Client: The target is a polysaccharide deacetylase from Actinomycetota, and the site is a surface made mostly of loops. The binder is a nanobody.

Target sequence: MTWLDPVRAALDAAADPCPVFFRDDDAGWADDRLFALLDVFDRYAVAVDVAVIPAELHPGLVTALRARLTDCVRVHQHGYAHLNHESSGRKHEFGRSRDARAQARDVAAGGARMRDAFDERCDPVFTPPWNRCTADTADVLLVEGFRVLSRDSTAPPVQRPGLTEVPVTVDWFGRQHGQRWTRAELAARIAAAVAAPEPVGLMLHHAVTDEHELAAIEQVVALLARHPAVRRASILELAG

Starting nanobody: EVQLVESGGGLVQAGGSLRLSCVASGIDLDDNRMAWYRQPPGNERDWVATIFGDFTQYADSVKGRFTVSRDNAKNTLYLQMNSLEPEDTATYYCWDKDSGIWGQGTLVTVSS

A model of the two together, with the target as the first chain:
Amino acid sequence: MTWLDPVRAALDAAADPCPVFFRDDDAGWADDRLFALLDVFDRYAVAVDVAVIPAELHPGLVTALRARLTDCVRVHQHGYAHLNHESSGRKHEFGRSRDARAQARDVAAGGARMRDAFDERCDPVFTPPWNRCTADTADVLLVEGFRVLSRDSTAPPVQRPGLTEVPVTVDWFGRQHGQRWTRAELAARIAAAVAAPEPVGLMLHHAVTDEHELAAIEQVVALLARHPAVRRASILELAG
Amino acid sequence: EVQLVESGGGLVQAGGSLRLSCVASGIDLDDNRMAWYRQPPGNERDWVATIFGDFTQYADSVKGRFTVSRDNAKNTLYLQMNSLEPEDTATYYCWDKDSGIWGQGTLVTVSS
């Protein structure tokens, strides 16, 4: 409440509607925490895009998640197995260490698992693990029928006709010098994103969201659900 | 190359304690999603605990008795196991979820 005063002030000052979306990464792990997070979004009728690790799907999760799909709760592909293939540097599942053929195999295998689980209720959105991929990845995504690539705002654009990019702009679990942001620092980051011209995308990770973090997320969701300056949207809606 | 080497397993009586270690090379434990799993005799591997940055999570069966921690200077992951029960008997594995690499395992036997 009071820790969100900077966010409320930025929204009050907004001249135009502020588009906001939430992306929760790594579905396939920590199912109970996933569903606890989804209950918050359902309660407030606020959209959340769930990036699902295809190789982590199992029948129990598929059944439970299918029952939760709504206009507010949407799913899309999160890589394949969430494995890092780089020997050094920034982690990538779809990096320069593997050629386009190897990447295509994983994107397609993941796509098949997503279609088996969710059929046409899976958005044509791709989130690569660690928010990074290559130009080869973008070309593979187009061939495989994806229309939207969602990484973070620090990733250089891949700029492919037919592939729209909708990046997250605030990492809920962001760090500076190895330290998590305080609530005040997080609120300042969200407020800065509200003041910027781009849509506000909050990146969440349910698997590491304990009850304290969930309560704080609920406060943000509640604020955004009520504030008249907010235009809530899914990734696909923002892509147009 | 990524290597994970567990140690600290052994025979202990019920109610006792053990601390397992997992020494990592080829990765920075602070940057990786790390987990402990265990494989009881004749059974599948079961998740025990996860550590990612400052956050930890535990299986219900070990919550309150086991603590996962990390020493970044030694690049070593720990599992402190207290109030051990015979049902905790298993081979314990350190796992780097980001690379998919498992350690060799260390056997823990809890006698009644």
């Amino acid at each position: 409440m009071t820790w969100l005063d900077p966010v409320r002030a930025a929204l009050d000052a907004a001249a135009d509607p502020c588009p906001v979306f939430f992306r929760d990464d790594d579905a396939g792990w920590a199912d109970d925490r996933l569903f606890a997070l989804l209950d918050v979004f359902d309660r407030y009728a606020v959209a959340v895009d769930v990036a699902v690790i295809p190789a982590e799907l199992h029948p129990g999760l598929v059944t439970a998640l299918r029952a939760r799909l709504t206009d507010c709760v949407r799913v899309h592909q999160h890589g394949y197995a969430h494995l890092n293939h780089e020997s050094s540097g920034r982690k990538h599942e779809f990096g320069r260490s593997r050629d386009a053929r190897a990447q295509a195999r994983d994107v397609a295998a993941g796509g098949a698992r997503m279609r088996d689980a969710f059929d046409e209720r899976c958005d044509p959105v791709f989130t690569p693990p660690w928010n990074r991929c290559t130009a080869d990845t973008a070309d593979v995504l187009l061939v495989e029928g994806f229309r939207v690539l969602s990484r973070d705002s620090t990733a250089p654009p891949v700029q492919r006709p037919g592939l729209t990019e909708v990046p997250v702009t605030v990492d809920w679990f962001g760090r500076q010098h190895g330290q998590r942001w305080t609530r005040a620092e997080l609120a300042a980051r969200i407020a800065a994103a509200v003041a910027a011209p781009e849509p506000v995308g909050l990146m969440l990770h349910h698997a590491v969201t304990d009850e304290h973090e969930l309560a704080a997320i609920e406060q943000v969701v509640a604020l955004l659900a009520r504030h008249p300056a907010v235009r809530r949207a899914s990734i696909l809606e923002l892509a147009g | 190359e990524v290597q994970l080497v567990e140690s600290g397993g052994g025979l202990v009586q019920a109610g006792g304690s053990l601390r397992l270690s997992c020494v990592a090379s080829g990765i920075d434990l602070d940057d990786n999603r790390m987990a402990w799993y265990r494989q009881p005799p004749g059974n599948e591997r079961d998740w025990v605990a996860t550590i990612f940055g400052d956050f930890t999570q535990y299986a219900d069966s070990v919550k309150g008795r086991f603590t996962v921690s990390r020493d970044n200077a030694k690049n070593t992951l720990y599992l402190q196991m207290n109030s051990l029960e015979p049902e905790d008997t298993a081979t314990y594995y350190c796992w780097d979820k980001d690379s998919g690499i498992w350690g060799q395992g260390t056997l823990v036997t809890v006698s009644s």

Consultant: Every structure and binding effect here comes from a model, with nothing measured at the bench. Numbering is sequential along each chain and follows no antibody scheme.

Client: The first round pairs p.Phe52Tyr with p.Gly53Tyr in CDR2. Phe52 rests against target Val208, and Gly53 grazes target Arg175. What happens?

Consultant: The pair is predicted to bind more tightly and becomes the running best. Tyr52 packs against target Trp29, Ala207 and Val208, Tyr53 also meets Val208, and binder Asp54 gains a salt bridge to target Arg33. Broader aromatic packing probably helps, but neither mutation can be credited alone.

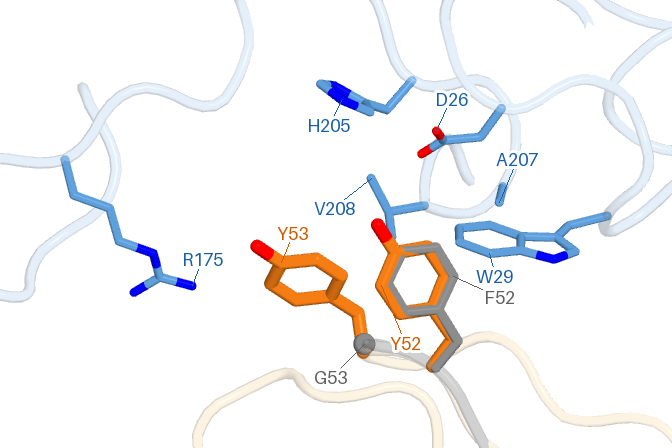
Mutations p.Phe52Tyr and p.Gly53Tyr, with old side chains in gray overlaid on the new pose, new ones in orange, and target residues including Trp29, Arg175 and Val208 in blue. The close-ups each come from a single predicted structure, whose polar contacts are dashed; the text goes by what most predictions agree on, which may be fewer bonds.

Client: What about p.Gly100Ala in CDR3, where the glycine just brushes target Leu83?

Consultant: It is predicted to be neutral, so Gly100 stays. Alanine brushes Leu83 just as lightly, and its methyl seems to add nothing useful.

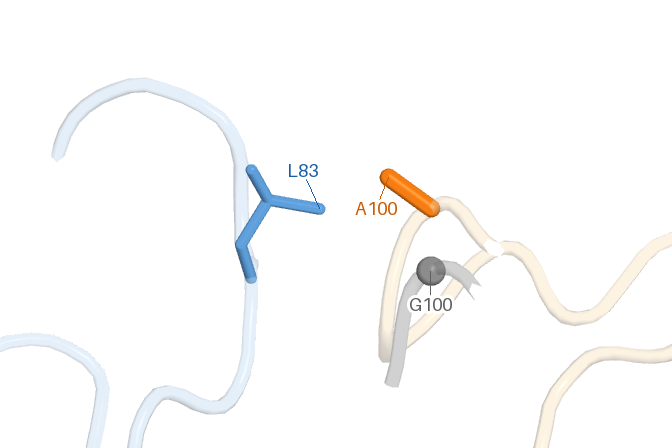
Mutation p.Gly100Ala beside target Leu83.

Client: Binder Asp54 pairs with target Arg33 but also sits near the like charge of target Asp210. How does p.Asp54Arg fare?

Consultant: It ranks far worse. The model cannot place this binder reliably, so its contacts are unknown. Reversing the charge plausibly turns attraction to target Arg33 into repulsion, outweighing any relief near Asp210.

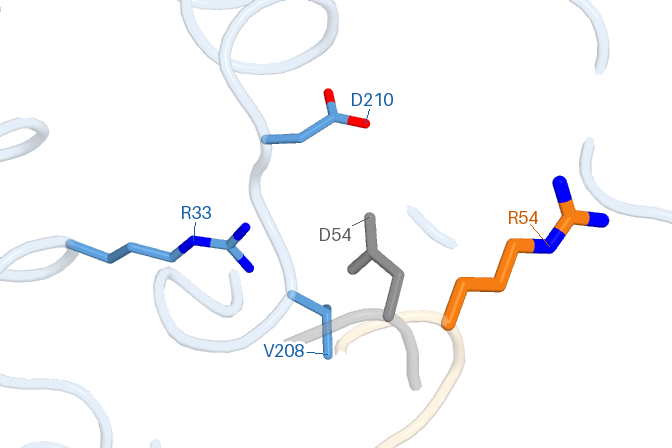
Mutation p.Asp54Arg with target Arg33, Val208 and Asp210.

Client: And p.Lys97Leu in CDR3? In the running best, that lysine only skims target Leu83.

Consultant: By the model, this design is less likely to bind, and its pose is uncertain. So faint a contact doesn't explain the loss. In the starting design, Lys97 lies against target Trp29 and pairs with target Glu56, so its charge or reach may matter.

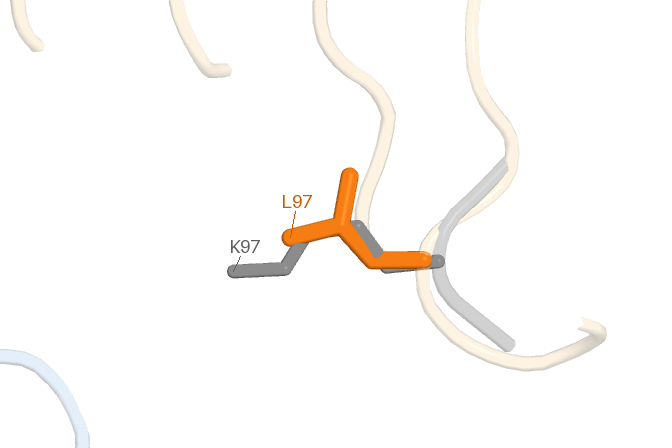
Mutation p.Lys97Leu, with no target residue near enough to draw.

Client: The next round combines p.Arg33Phe in CDR1 with p.Phe55Tyr in CDR2. The binder's Arg33 touches target Trp29, forms a salt bridge with Glu56 and hydrogen-bonds to the His82 backbone. Phe55 lies against the target's Ala30 and Arg33.

Consultant: Together they are predicted to be deleterious. Phe33 keeps only the Trp29 packing, while Tyr55 keeps its neighbours and adds a hydrogen bond to target Asp32. Binder Tyr52 trades target Val208 for a hydrogen bond to Asp26, and binder Lys97 gains target Trp29 and the Ala81 backbone. The new contacts may not repay the loss of arginine's polar ones, though this round cannot separate the mutations.

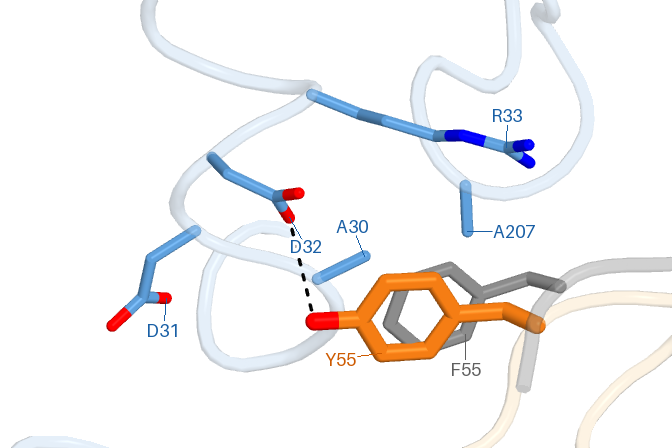
Mutation p.Phe55Tyr near target Ala30, Asp32 and Arg33.

Client: Back at Gly100, with its slight touch on target Leu83, what does p.Gly100Tyr do?

Consultant: The design is predicted to bind more weakly. The ring still hardly reaches Leu83, and binder Asp54 moves away from target Arg33 and Asp210 to pair with Arg180. Since alanine is tolerated, the extra bulk may disturb how the binder sits.

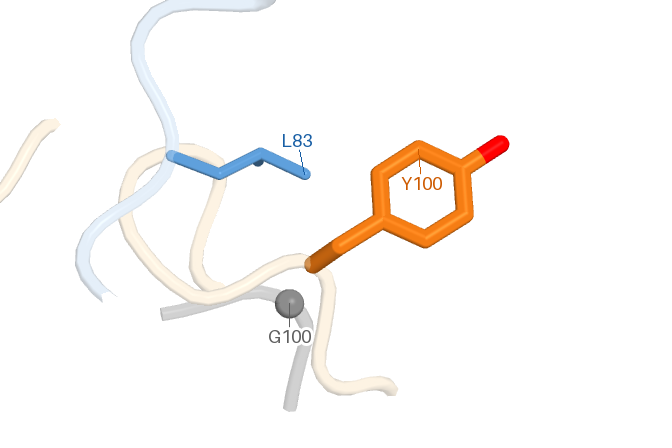
Mutation p.Gly100Tyr beside target Leu83.

Client: Now take p.Arg33Thr with p.Asp98Thr. Binder Arg33 contacts target Trp29, Glu56 and His82. Asp98, in CDR3, has a salt bridge to target Lys91, packing against Trp130 and a backbone-to-backbone hydrogen bond with Asn84.

Consultant: That combination is far less likely to bind, by the model, and no dependable pose emerges. Threonine is short and uncharged, so it can replace neither salt bridge. That is a likely cause, though each mutation's share is unknown.

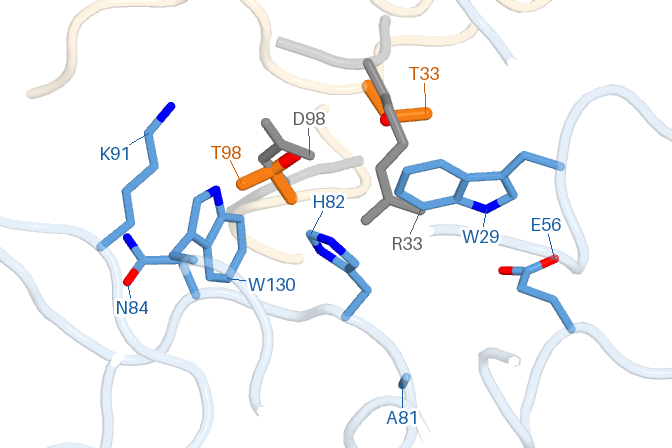
Mutations p.Arg33Thr and p.Asp98Thr among target Trp29, Glu56, His82, Asn84, Lys91 and Trp130.

Client: What about p.Asp98Asn alone, starting from those same contacts with target Asn84, Lys91 and Trp130?

Consultant: It ranks worse, with a pose too uncertain to read. Asparagine has nearly the shape of aspartate but no charge, which suggests that the attraction to Lys91 matters.

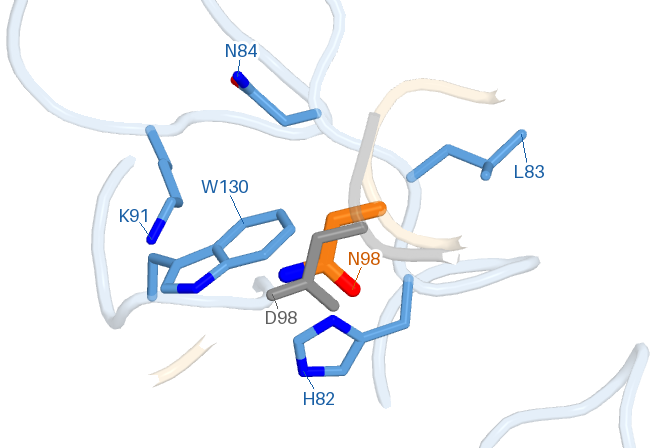
Mutation p.Asp98Asn with target Asn84, Lys91 and Trp130.

Client: Next door, Ser99 lightly touches target Leu83 and Asn84. How does p.Ser99Asn come out?

Consultant: It is predicted to be beneficial and joins Tyr52 and Tyr53 in the running best. Asn99 hydrogen-bonds to target Asn84, probably because its longer amide side chain spans a gap that serine cannot.

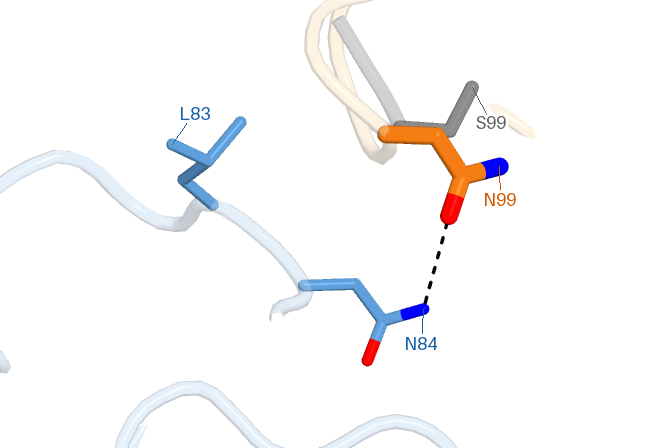
Mutation p.Ser99Asn beside target Leu83 and Asn84.

Client: Another round joins p.Arg33Asp and p.Phe55Tyr. Binder Arg33 now leans on target Trp29 and His82, and Phe55 on the target's Ala30 and Arg33.

Consultant: This design is predicted to bind far more weakly. Asp33 scarcely reaches Trp29, while Tyr55 keeps its packing and again bonds to target Asp32. A short acid probably fits poorly where arginine can reach acidic target residues, but the effects of the two mutations are mixed here.

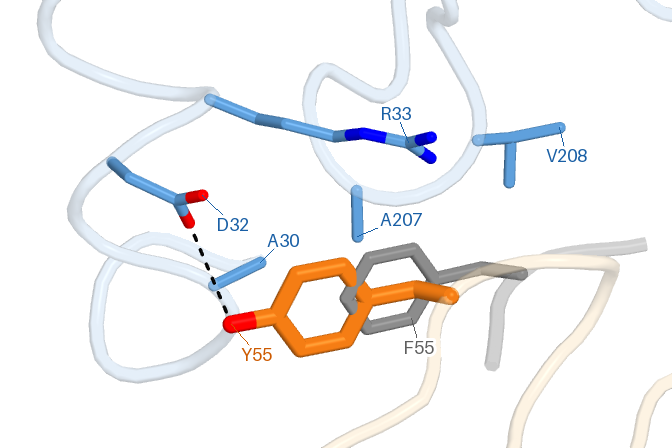
Mutation p.Phe55Tyr with target Ala30, Asp32 and Arg33.

Client: And p.Asp30Glu with p.Asp98Gln? Asp30, in CDR1, has no lasting target contact, while Asp98 still engages target Asn84, Lys91 and Trp130.

Consultant: The pair ranks far worse. Glu30 finds no steady partner either. Gln98 retains the Asn84 backbone bond and the Trp130 packing but lacks the salt bridge to Lys91. That loss is the likeliest reason, in line with p.Asp98Asn, although a cost from Glu30 cannot be excluded.

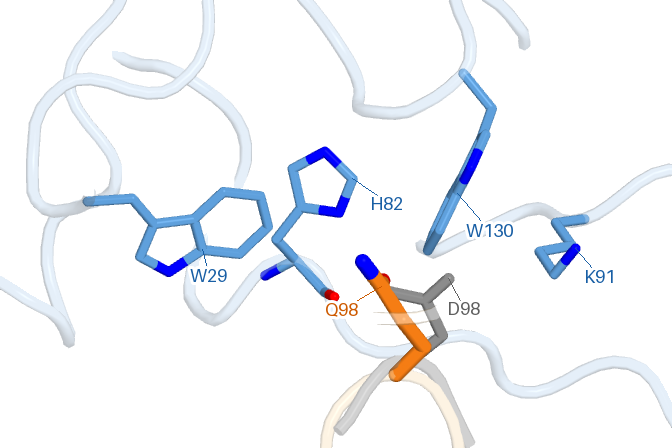
Mutation p.Asp98Gln with target Trp29, His82, Lys91 and Trp130.

Client: What does p.Gly100Asp do, where glycine still grazes target Leu83?

Consultant: The ranking is about the same, and the running best is unchanged. Aspartate makes the same marginal contact, so this position apparently tolerates a small side chain without profiting from it.

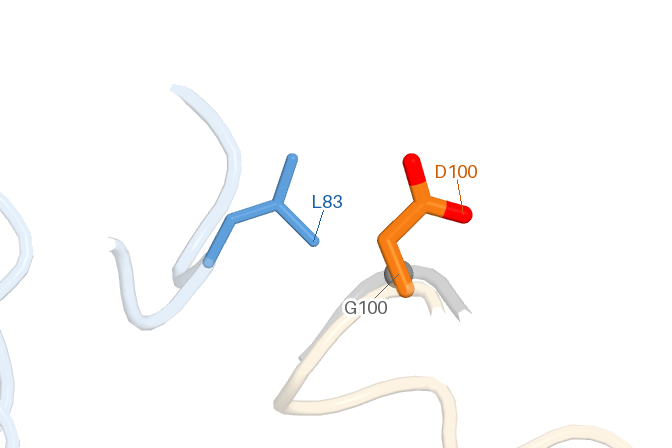
Mutation p.Gly100Asp beside target Leu83.

Client: Binder Tyr52 currently hydrogen-bonds to target Asp26 and nestles against Trp29, Ala207 and Val208. What comes of p.Tyr52Trp?

Consultant: By the model, it is more likely to bind, and it becomes the running best. Trp52 packs against target His205 and Val208. Binder Tyr53 moves from Val208 to target Arg175, binder Phe55 gains target Phe173, and binder Asp31 forms a salt bridge with target Lys91. The larger ring seems to improve the fit across several residues, even without the tyrosine's hydrogen bond.

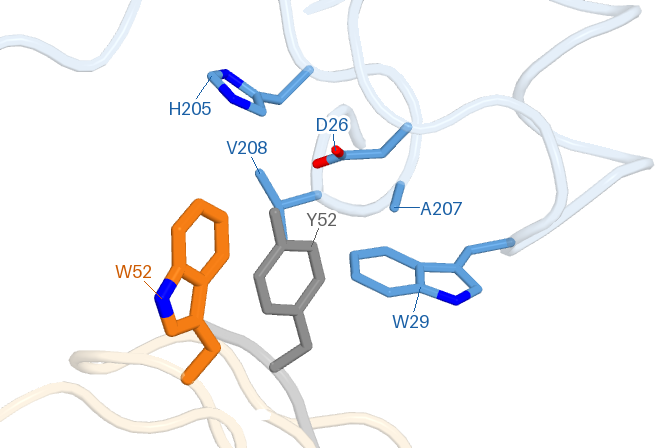
Mutation p.Tyr52Trp among target Asp26, Trp29, His205, Ala207 and Val208.

Client: In that design, binder Arg33 pairs with target Asp26 and rests on Trp29. How does p.Arg33Phe do by itself?

Consultant: It is predicted to be strongly deleterious. Phe33 preserves the Trp29 packing but cannot form the salt bridge. Binder Gln57 also loses its hydrogen bond to the target's Ala207 backbone, though binder Lys97 gains a salt bridge to target Glu56. Packing alone appears insufficient at position 33, which fits the earlier paired replacements.

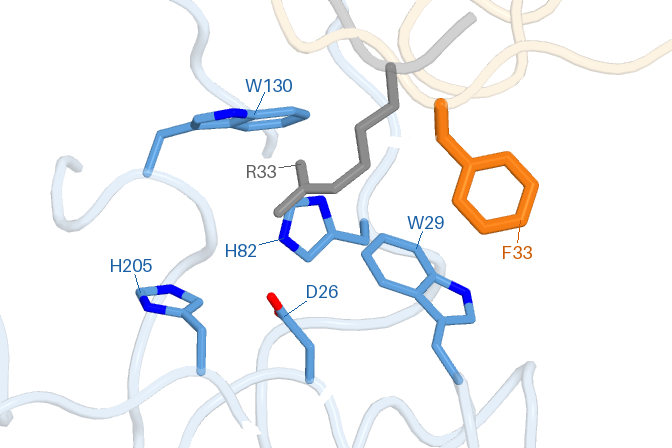
Mutation p.Arg33Phe with target Asp26, Trp29 and His82.

Client: And p.Phe55Tyr by itself? Phe55 now sits against target Phe173, Arg180 and Val208.

Consultant: It ranks worse and is not kept. The pose shifts, placing Tyr55 against the target's Ala30 and Arg33 with a hydrogen bond to Asp32. Binder Trp52 leaves target His205 for Asp26 and Trp29. Binder Arg33 gains a bond to the target's His82 backbone, but both it and binder Asp31 lose their salt bridges. Satisfying the new hydroxyl may draw the binder away from better contacts.

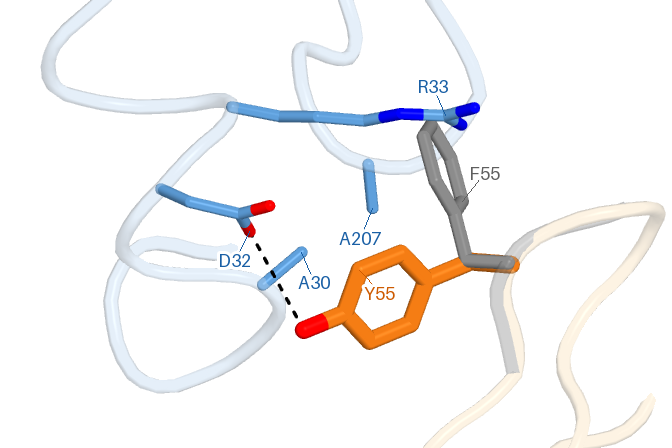
Mutation p.Phe55Tyr, with the old binder overlaid on the new pose, near target Ala30, Asp32 and Arg33.

Client: Which design is best overall?

Consultant: The one carrying p.Phe52Trp, p.Gly53Tyr and p.Ser99Asn relative to the start. It ranks far better than the starting nanobody, though confidence in its predicted interface is only moderate.

Final nanobody: EVQLVESGGGLVQAGGSLRLSCVASGIDLDDNRMAWYRQPPGNERDWVATIWYDFTQYADSVKGRFTVSRDNAKNTLYLQMNSLEPEDTATYYCWDKDNGIWGQGTLVTVSS

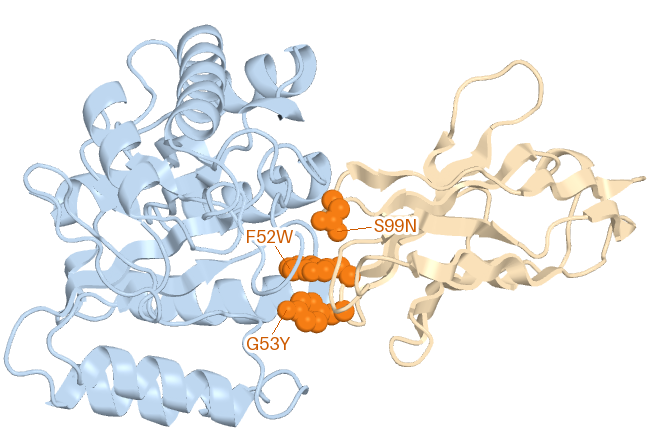
The whole final complex, with the target in pale blue, the binder in pale orange and the side chains that differ from the start as orange spheres.

Client: So what does this target want from a binder?

Consultant: The predictions favor matched charges beside an aromatic CDR2. Binder Arg33 supplies a long, positive side chain for target Asp26 and Trp29. Binder Asp98 and Asp31 offer negative charge to target Lys91, and binder Asp54 pairs with a target arginine, Arg175 in the final pose.

For packing, they favor Trp52 against target His205 and Val208, Tyr53 against target Arg175, and Phe55 against target Phe173, Arg180 and Val208, though Tyr53 is never assessed alone. In CDR3, they favor an amide at 99 that reaches target Asn84, and lysine at 97 beside target Trp29.

By the model, the things to avoid are removing the charge at binder positions 33, 97 or 98, reversing it at 54, adding a hydroxyl at 55 and putting a bulky ring at 100.